User: How does a binder grip a helical surface crowded with both positive and negative charges, with only a few hydrophobic side chains among them? The target is ribosomal protein uL29 from Candidatus Uhrbacteria, and the binder is a nanobody, numbered sequentially along its chain.

Target: MDANTLRTKSREILAQDLKEAQARLKELRFKLSSNQLKDVRELRELKRGIARINTILAQTSKDEAGTSV

Starting binder: QVQLVETGGGLVQAGGSLRLSCATSGFLSSAPSVGWYRQAPGKERELVASIYGLGLTIYADSVKGRFTISRDNAKNTISLEMNSLKPDDTAVYYCNIRLRSNPGQDNWGQGTQVTVSS

Computed backbone of the complex, before any changes:
């Protein structure tokens, strides 16, 4: 049920989710570079979530992504 | 300013379940991210679960398949359903909310203790 709802509404919703996740990733990377991030597991899990969204988005725009040599 | 209050912690035997709740003073529907974190004595605070935007859920590997994060924007509540609890889950659990009005600023509750006995 949730997966079907996401597919039918989903590019705009996924793009918003991606935007929010990427903003947090930038913050965590800044904290890491300034030695303020003591547990990097959040960074790892967030990267994995972003990759999942990007995979879903690439599948919906695969015609555009297939132009490389 | 948003205030966060965690409830639902307690003592439970291994294999048991708890459901944590985080009541917010408002603004949950406009929050770009919400989450649950935990801190055991002598350890750093670590991610347990987060929701970004409208539906991206992230879980720590150690809790995947056992814990479920949710939010109810109408009730201004963030929840964590915890099943198959293990002694290693013993920690103070904190809810967290970030708001667009204060980007980069985390808002934390006071925490609720979860203790899992073997």
């Amino acid at each position: 049920m949730d997966a079907n709802t996401l597919r039918t509404k989903s590019r705009e919703i996924l793009a918003q989710d991606l935007k929010e996740a990427q903003a947090r990733l930038k913050e965590l990377r800044f904290k890491l570079s300034s030695n303020q991030l003591k547990d990097v597991r959040e960074l790892r899990e967030l990267k994995r979530g972003i990759a999942r969204i990007n995979t879903i988005l690439a599948q919906t725009s695969k015609d555009e992504a297939g132009t490389s040599v | 300013q948003v205030q966060l209050v965690e409830t639902g912690g307690g003592l439970v035997q291994a294999g048991g379940s708890l459901r944590l709740s985080c009541a917010t003073s408002g603004f949950l529907s406009s929050a770009p991210s919400v989450g649950w974190y935990r801190q055991a004595p002598g350890k750093e605070r670590e991610l347990v679960a987060s929701i970004y935007g409208l539906g991206l859920t992230i879980y720590a590997d150690s809790v995947k398949g056992r814990f479920t994060i949710s939010r109810d924007n109408a009730k201004n509540t963030i929840s964590l359903e915890m099943n198959s609890l293990k002694p290693d889950d013993t920690a103070v659990y904190y809810c967290n909310i970030r708001l667009r009005s204060n980007p980069g600023q985390d808002n934390w509750g006071q925490g609720t203790q979860v203790t899992v006995s073997s």

Model: It has to pair charges while fitting the nonpolar patches between them. In the starting model, the binder's CDR2 lies against the target's helices around Asp17, Ala21 and Ile53, CDR3 reaches Glu20, Arg24 and Glu27, and the framework meets Arg41, Glu42 and Glu45. All structures and binding changes here come from computer prediction, with no laboratory measurement. Each candidate is compared with the template, the best design so far.

User: With P32K/L56K in the binder, would the complex be more or less stable?

Model: Less stable, by prediction, with no reliable pose. In the template, CDR1's Pro32 rests on the target's Glu20, and CDR2's Leu56 on its Asp17, Gly49 and Ile53. Burying lysine's charge in that partly nonpolar patch may be costly, but either mutation could be responsible.

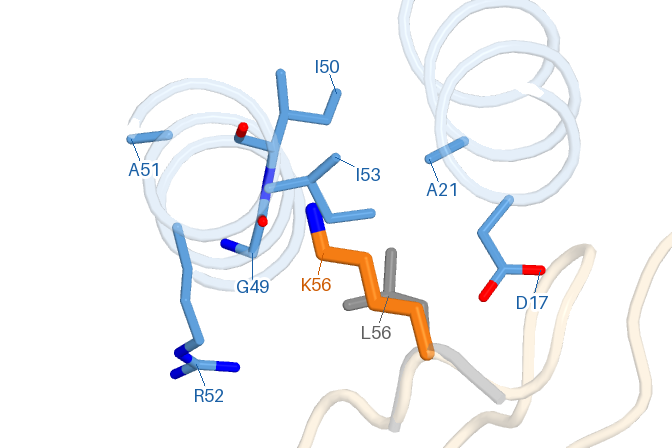
L56K laid onto the earlier pose near Asp17, Gly49 and Ile53, with the old side chain gray, the new one orange and target residues blue. Dashes in these pictures mark polar contacts in a single prediction; the text follows the consensus of the predictions, so the two can differ.

User: Is it correct that Y52R/D106N outperforms the template?

Model: No, it is predicted to underperform, and its placement is uncertain. CDR2's Tyr52 lies across the target's Glu20, Ala21, Arg24 and Leu46 and hydrogen-bonds to Glu42, while CDR3's Asp106 pairs with the target's Lys31. Trading a ring for a positive charge beside Arg24 could hurt, as could neutralising the aspartate.

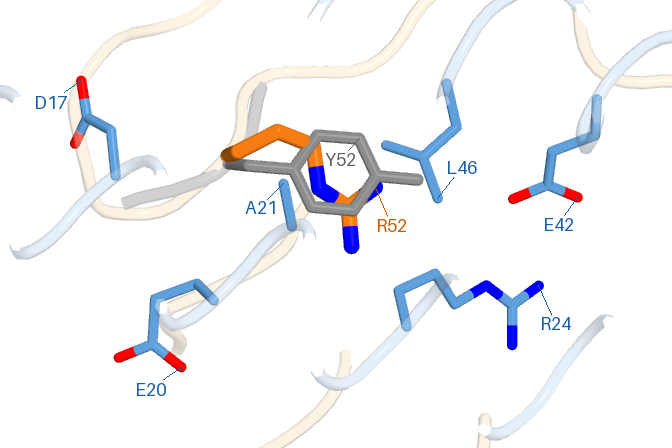
Y52R laid onto the earlier pose among Glu20, Ala21, Arg24 and Leu46.

User: How does P103I/G104F affect the favourability of binding?

Model: Computed favourability goes down, and no dependable pose emerges. In CDR3, Pro103 has no lasting contact and Gly104 only grazes the target's Glu27, so lost contacts explain little. Replacing proline and glycine may reshape the loop.

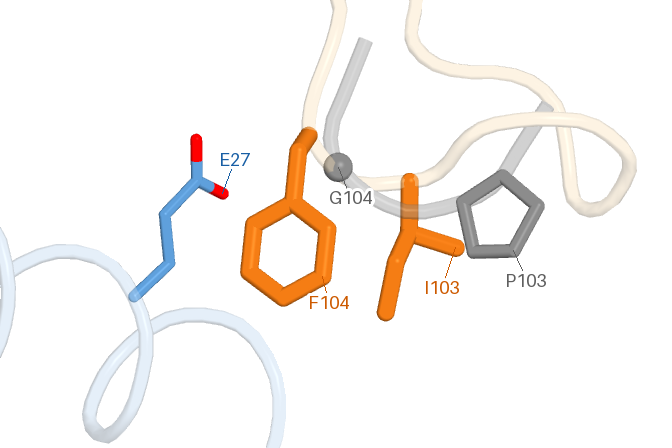
P103I/G104F beside the target's Glu27.

User: Statement: L56A/Y59R would impair recognition of the target. True?

Model: True, recognition is predicted to suffer, and the binder finds no convincing position. Alanine is probably too short to cover the target's Gly49 and Ile53 as Leu56 does. CDR2's Tyr59 only brushes the target's Glu45, but its replacement may contribute too.

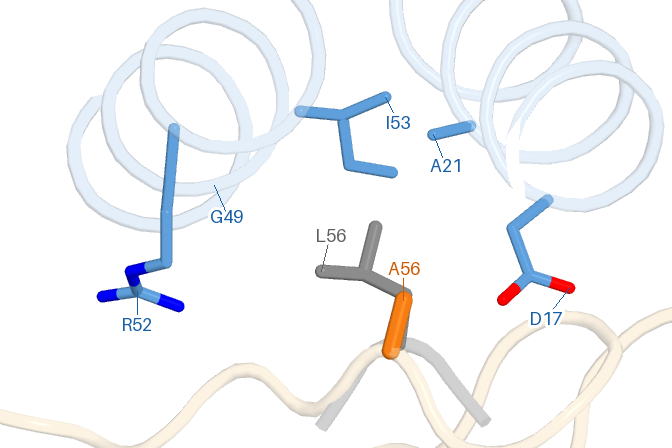
L56A laid onto the earlier pose near Asp17, Gly49 and Ile53.

User: Is Y52L/R100H bad news for binding?

Model: The predicted news is neutral, but the pose changes. Leu52 meets the target's Asp17 instead of tyrosine's broad patch. In CDR3, Arg100's salt bridge to the target's Glu20 gives way to His100 touching Lys9. This says little about either mutation in the original pose, and the starting design remains the template.

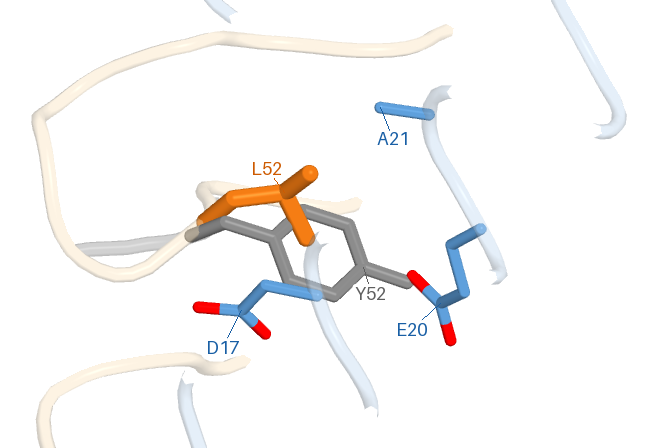
Y52L near Asp17, Glu20 and Ala21, with the old binder laid onto the new pose.

User: Would L56F/D106E make the complex more or less stable?

Model: About equally stable in the model, so neither is kept. Phe56 retains leucine's contacts and adds the target's Ala21 and Ile50. Glu106 keeps the Lys31 salt bridge and adds one to the target's Arg24, though it still sits near the negative Glu27. These extra contacts bring no net gain.

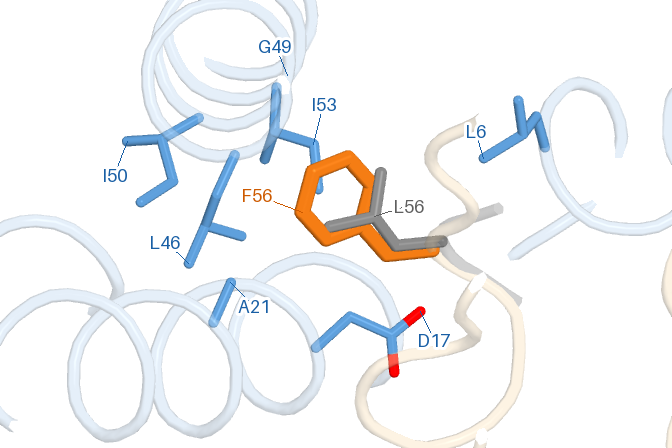
L56F among Asp17, Ala21, Gly49, Ile50 and Ile53.

User: Does P32S outperform the template?

Model: Yes, it is predicted to, and it becomes the new template. Proline simply leans on the target's Glu20, whereas serine hydrogen-bonds to it, plausibly a better match for a carboxylate. Elsewhere, the binder's Ile58 gains contact with the target's Leu46, Arg100 trades its Glu20 salt bridge for packing, and Asp106 no longer crowds Glu27.

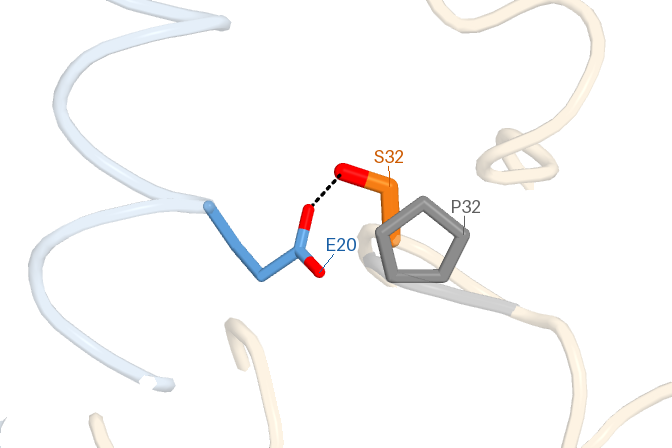
P32S beside the target's Glu20.

User: What does L56M do to the favourability of binding?

Model: It goes up in the prediction, and the mutation is carried forward. Met56 keeps the backbone hydrogen bond to the target's Asp17 and the packing against Asp17, Gly49 and Ile53, and also reaches Ala21. A flexible, unbranched hydrophobic chain may fit this space better than leucine.

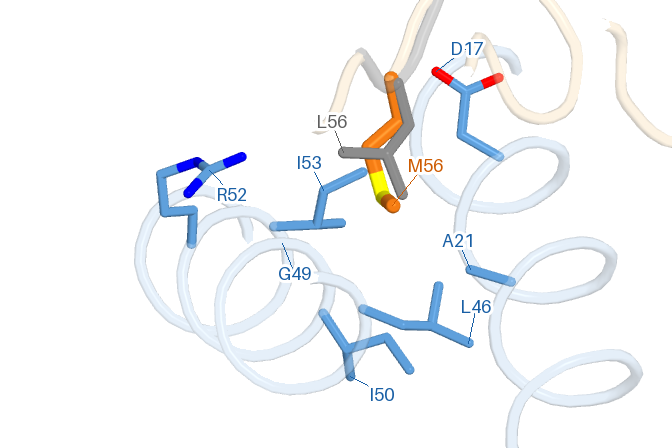
L56M among Asp17, Ala21, Gly49 and Ile53.

User: Statement: Y52F would impair recognition. True?

Model: Not true; predicted recognition improves, and Phe52 joins the template. Both rings cover the target's Glu20, Ala21, Arg24 and Leu46. Tyrosine's hydrogen bond to Glu42 is already absent from the preceding template, so removing the hydroxyl may spare the cost of burying an unpaired polar group.

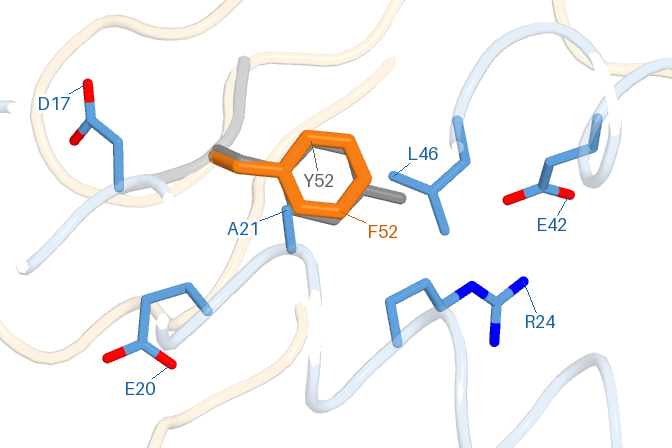
Y52F among Glu20, Ala21, Arg24, Glu42 and Leu46.

User: Does F52P spell trouble for binding?

Model: Yes, predicted binding suffers badly, with no trustworthy pose. Proline probably cannot span the target's surface from Glu20 to Leu46 as phenylalanine does, and it also constrains the CDR2 backbone.

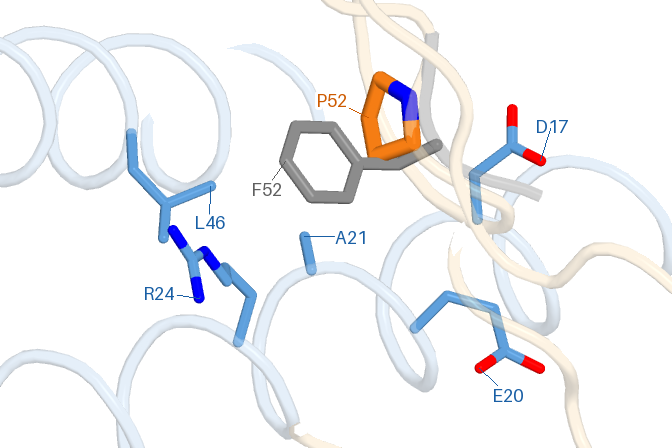
F52P laid onto the earlier pose near Glu20, Ala21, Arg24 and Leu46.

User: And with F52L, is the complex more or less stable?

Model: Much less stable, the model suggests, and the pose is unresolved. Leucine is hydrophobic but lacks the flat face that phenylalanine presents to the target's Ala21, Arg24 and Leu46. This pose seems to need a ring, since the earlier Leu52 candidate holds level only with another mutation and a different pose.

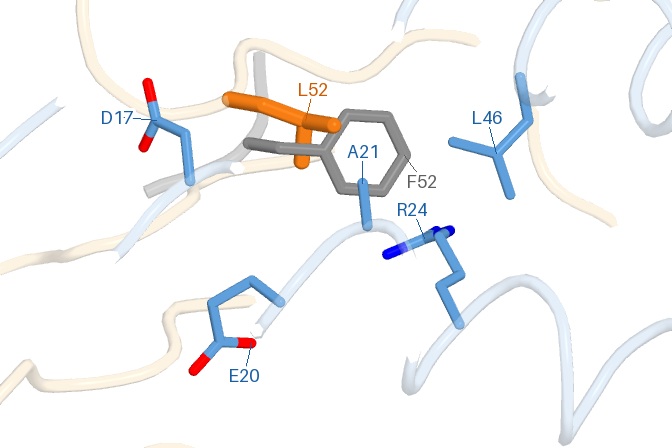
F52L near Glu20, Ala21, Arg24 and Leu46.

User: Is it fair to say that G55D beats the template?

Model: No, predicted performance is on par, so Gly55 stays. In CDR2, Asp55 preserves the backbone hydrogen bond to the target's Asp17, touches Met1 and forms a salt bridge with Lys9. It also brings a negative charge close to Asp17, which may cancel the benefit.

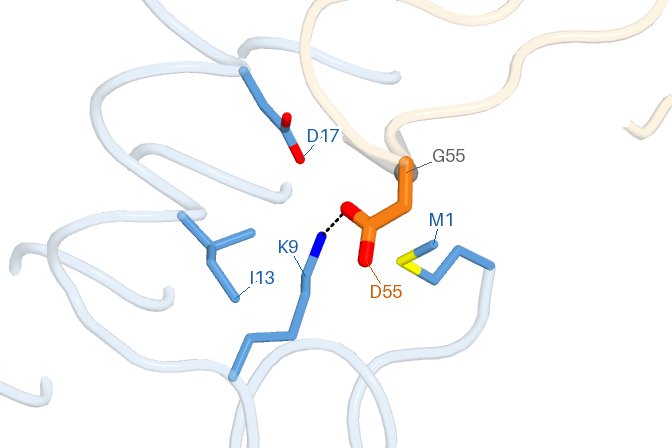
G55D among Met1, Lys9, Ile13 and Asp17.

User: How does favourability respond to R98E?

Model: It falls steeply in the prediction, leaving no credible pose. CDR3's Arg98 packs against the target's Arg24 despite their like charges, so glutamate looks attractive on paper. But arginines can stack, and a shorter acidic chain may lose that fit while approaching the target's Glu27.

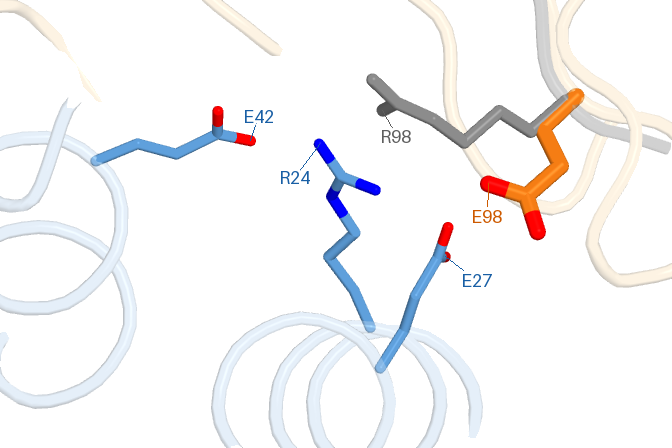
R98E laid onto the earlier pose near Arg24, Glu27 and Glu42.

User: Statement: T57E/R98Y would weaken recognition. True?

Model: True, and the predicted loss is large. Tyr98 packs against the target's Arg24 and Glu27, while CDR2's Glu57 loses threonine's faint contact with Arg52. New salt bridges form elsewhere, but the binder's Phe52, Leu47 and Asp61 lose contacts with the target's Glu20, Asp39 and Arg44, respectively. Neither mutation can be blamed alone.

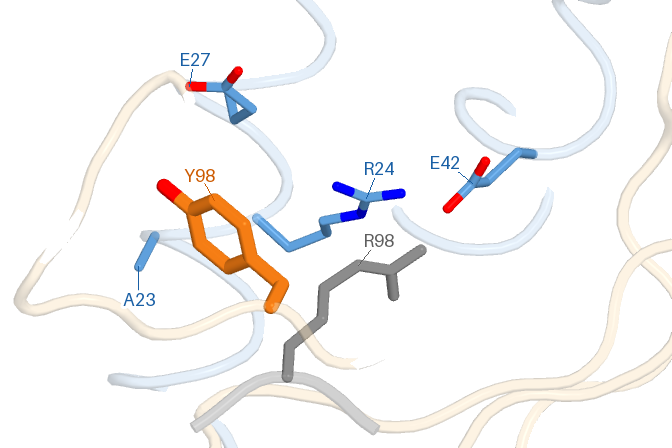
R98Y beside Arg24, Glu27 and Glu42.

User: Is F52Y/L54E bad news?

Model: It is neutral news in the model, and the template stands. Tyr52 covers the same patch as phenylalanine. CDR2's Glu54, like leucine, rests on the target's Ile13 and hydrogen-bonds to Asp17 through the backbone. Given the earlier preference for phenylalanine, glutamate might be compensating, but the contacts don't show how.

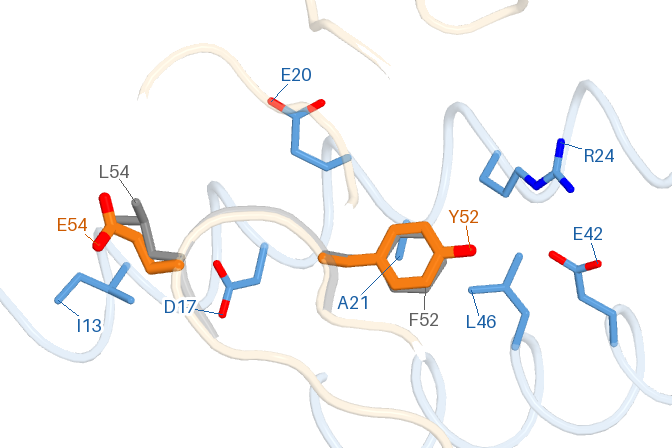
F52Y/L54E near Ile13, Asp17, Ala21, Arg24 and Leu46.

User: Would T57Y leave the complex more or less stable?

Model: Less stable, as modelled. Thr57 only skims the target's Arg52, and tyrosine finds no lasting partner. So small a change in contacts hardly explains the decline, though the bulky ring might disturb CDR2.

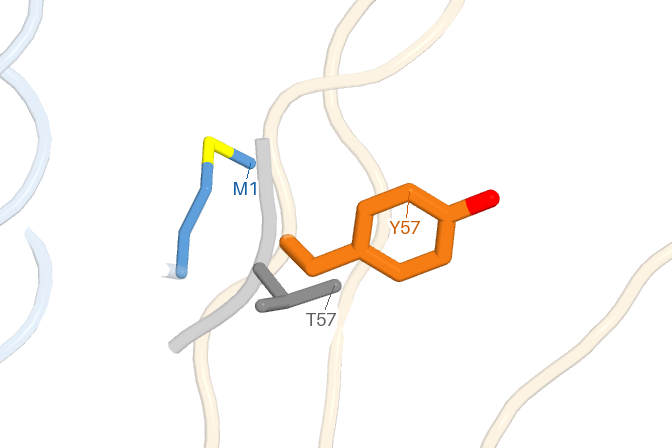
T57Y with the target's Met1.

User: Does G53A do better than the template?

Model: No, it is predicted to do far worse. CDR2's Gly53 lightly touches the target's Asp17 and Glu20. Ala53 gains a backbone hydrogen bond to Asp17, and salt bridges form in CDR3, but the binder loses Ser32's bond to Glu20 and Phe52's packing on Arg24. Even a methyl group seems enough to shift this close-fitting loop.

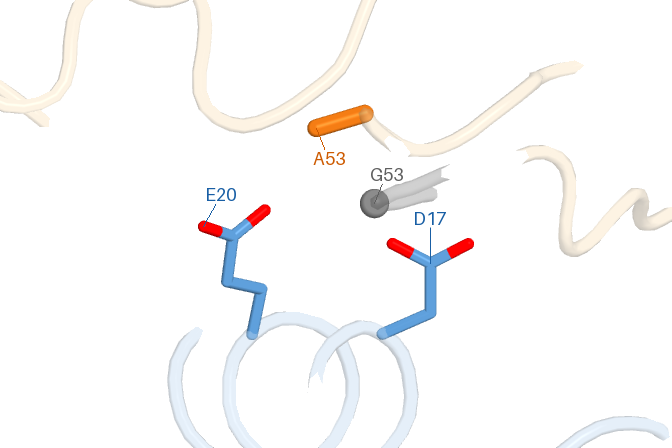
G53A beside Asp17 and Glu20.

User: How is favourability affected by T57S?

Model: Computed favourability is essentially unchanged, so Thr57 stays. Serine makes the same glancing contact with the target's Arg52, suggesting that threonine's methyl group contributes little.

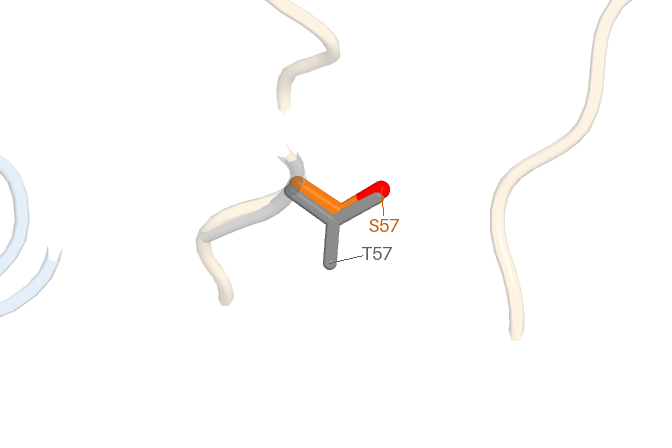
T57S, with no target residue close enough to be drawn.

User: Statement: G55S/G104D would impair recognition. True?

Model: Not true; recognition is predicted to improve, and both mutations are kept. Ser55 retains the backbone hydrogen bond to the target's Asp17 and adds a side-chain one, without the repulsion that aspartate brings there. Asp104 packs against the target's Glu27, which glycine hardly reaches, despite their like charges. Serine offers the easier explanation, but neither mutation is tested alone.

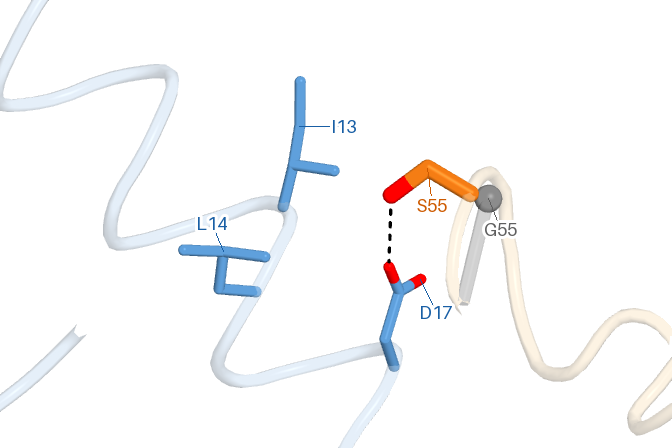
G55S near Ile13, Leu14 and Asp17.

User: Which design comes out best overall?

Model: The one carrying P32S/Y52F/G55S/L56M/G104D. Its modelled interface is confident, and it is predicted to bind far better than the start.

Final binder: QVQLVETGGGLVQAGGSLRLSCATSGFLSSASSVGWYRQAPGKERELVASIFGLSMTIYADSVKGRFTISRDNAKNTISLEMNSLKPDDTAVYYCNIRLRSNPDQDNWGQGTQVTVSS

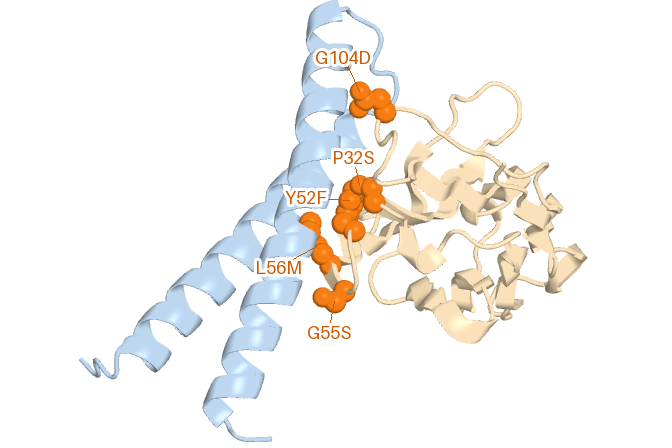
The whole final complex, with the target pale blue, the binder pale orange and side chains that differ from the start as orange spheres.

User: What does this target want from a binder?

Model: The predictions favor a snug CDR2, with an aromatic ring at binder position 52, preferably phenylalanine, over the target's Ala21, Arg24 and Leu46. Position 56 suits a flexible hydrophobic chain, methionine, against the target's Gly49, Ile50 and Ile53. Glycine at 53 appears to let the loop sit close, while the backbone of positions 54 to 56 hydrogen-bonds to the target's Asp17.

Small hydroxyl side chains seem to suit the target's acids: Ser32 for Glu20 and, less certainly, Ser55 for Asp17. The predictions also favor keeping Arg98 against the target's Arg24, and threonine or serine at 57. The framework adds contacts that no candidate tests, with Tyr37, Glu46, Asp61 and Lys64 meeting the target's Glu42, Arg41, Arg48 and Glu45, respectively.

They disfavor proline or leucine at 52 in this pose, alanine at 53, tyrosine at 57 and glutamate at 98. On this highly charged surface, an added salt bridge is no guarantee of better predicted binding, especially when the fit around CDR2 is disturbed.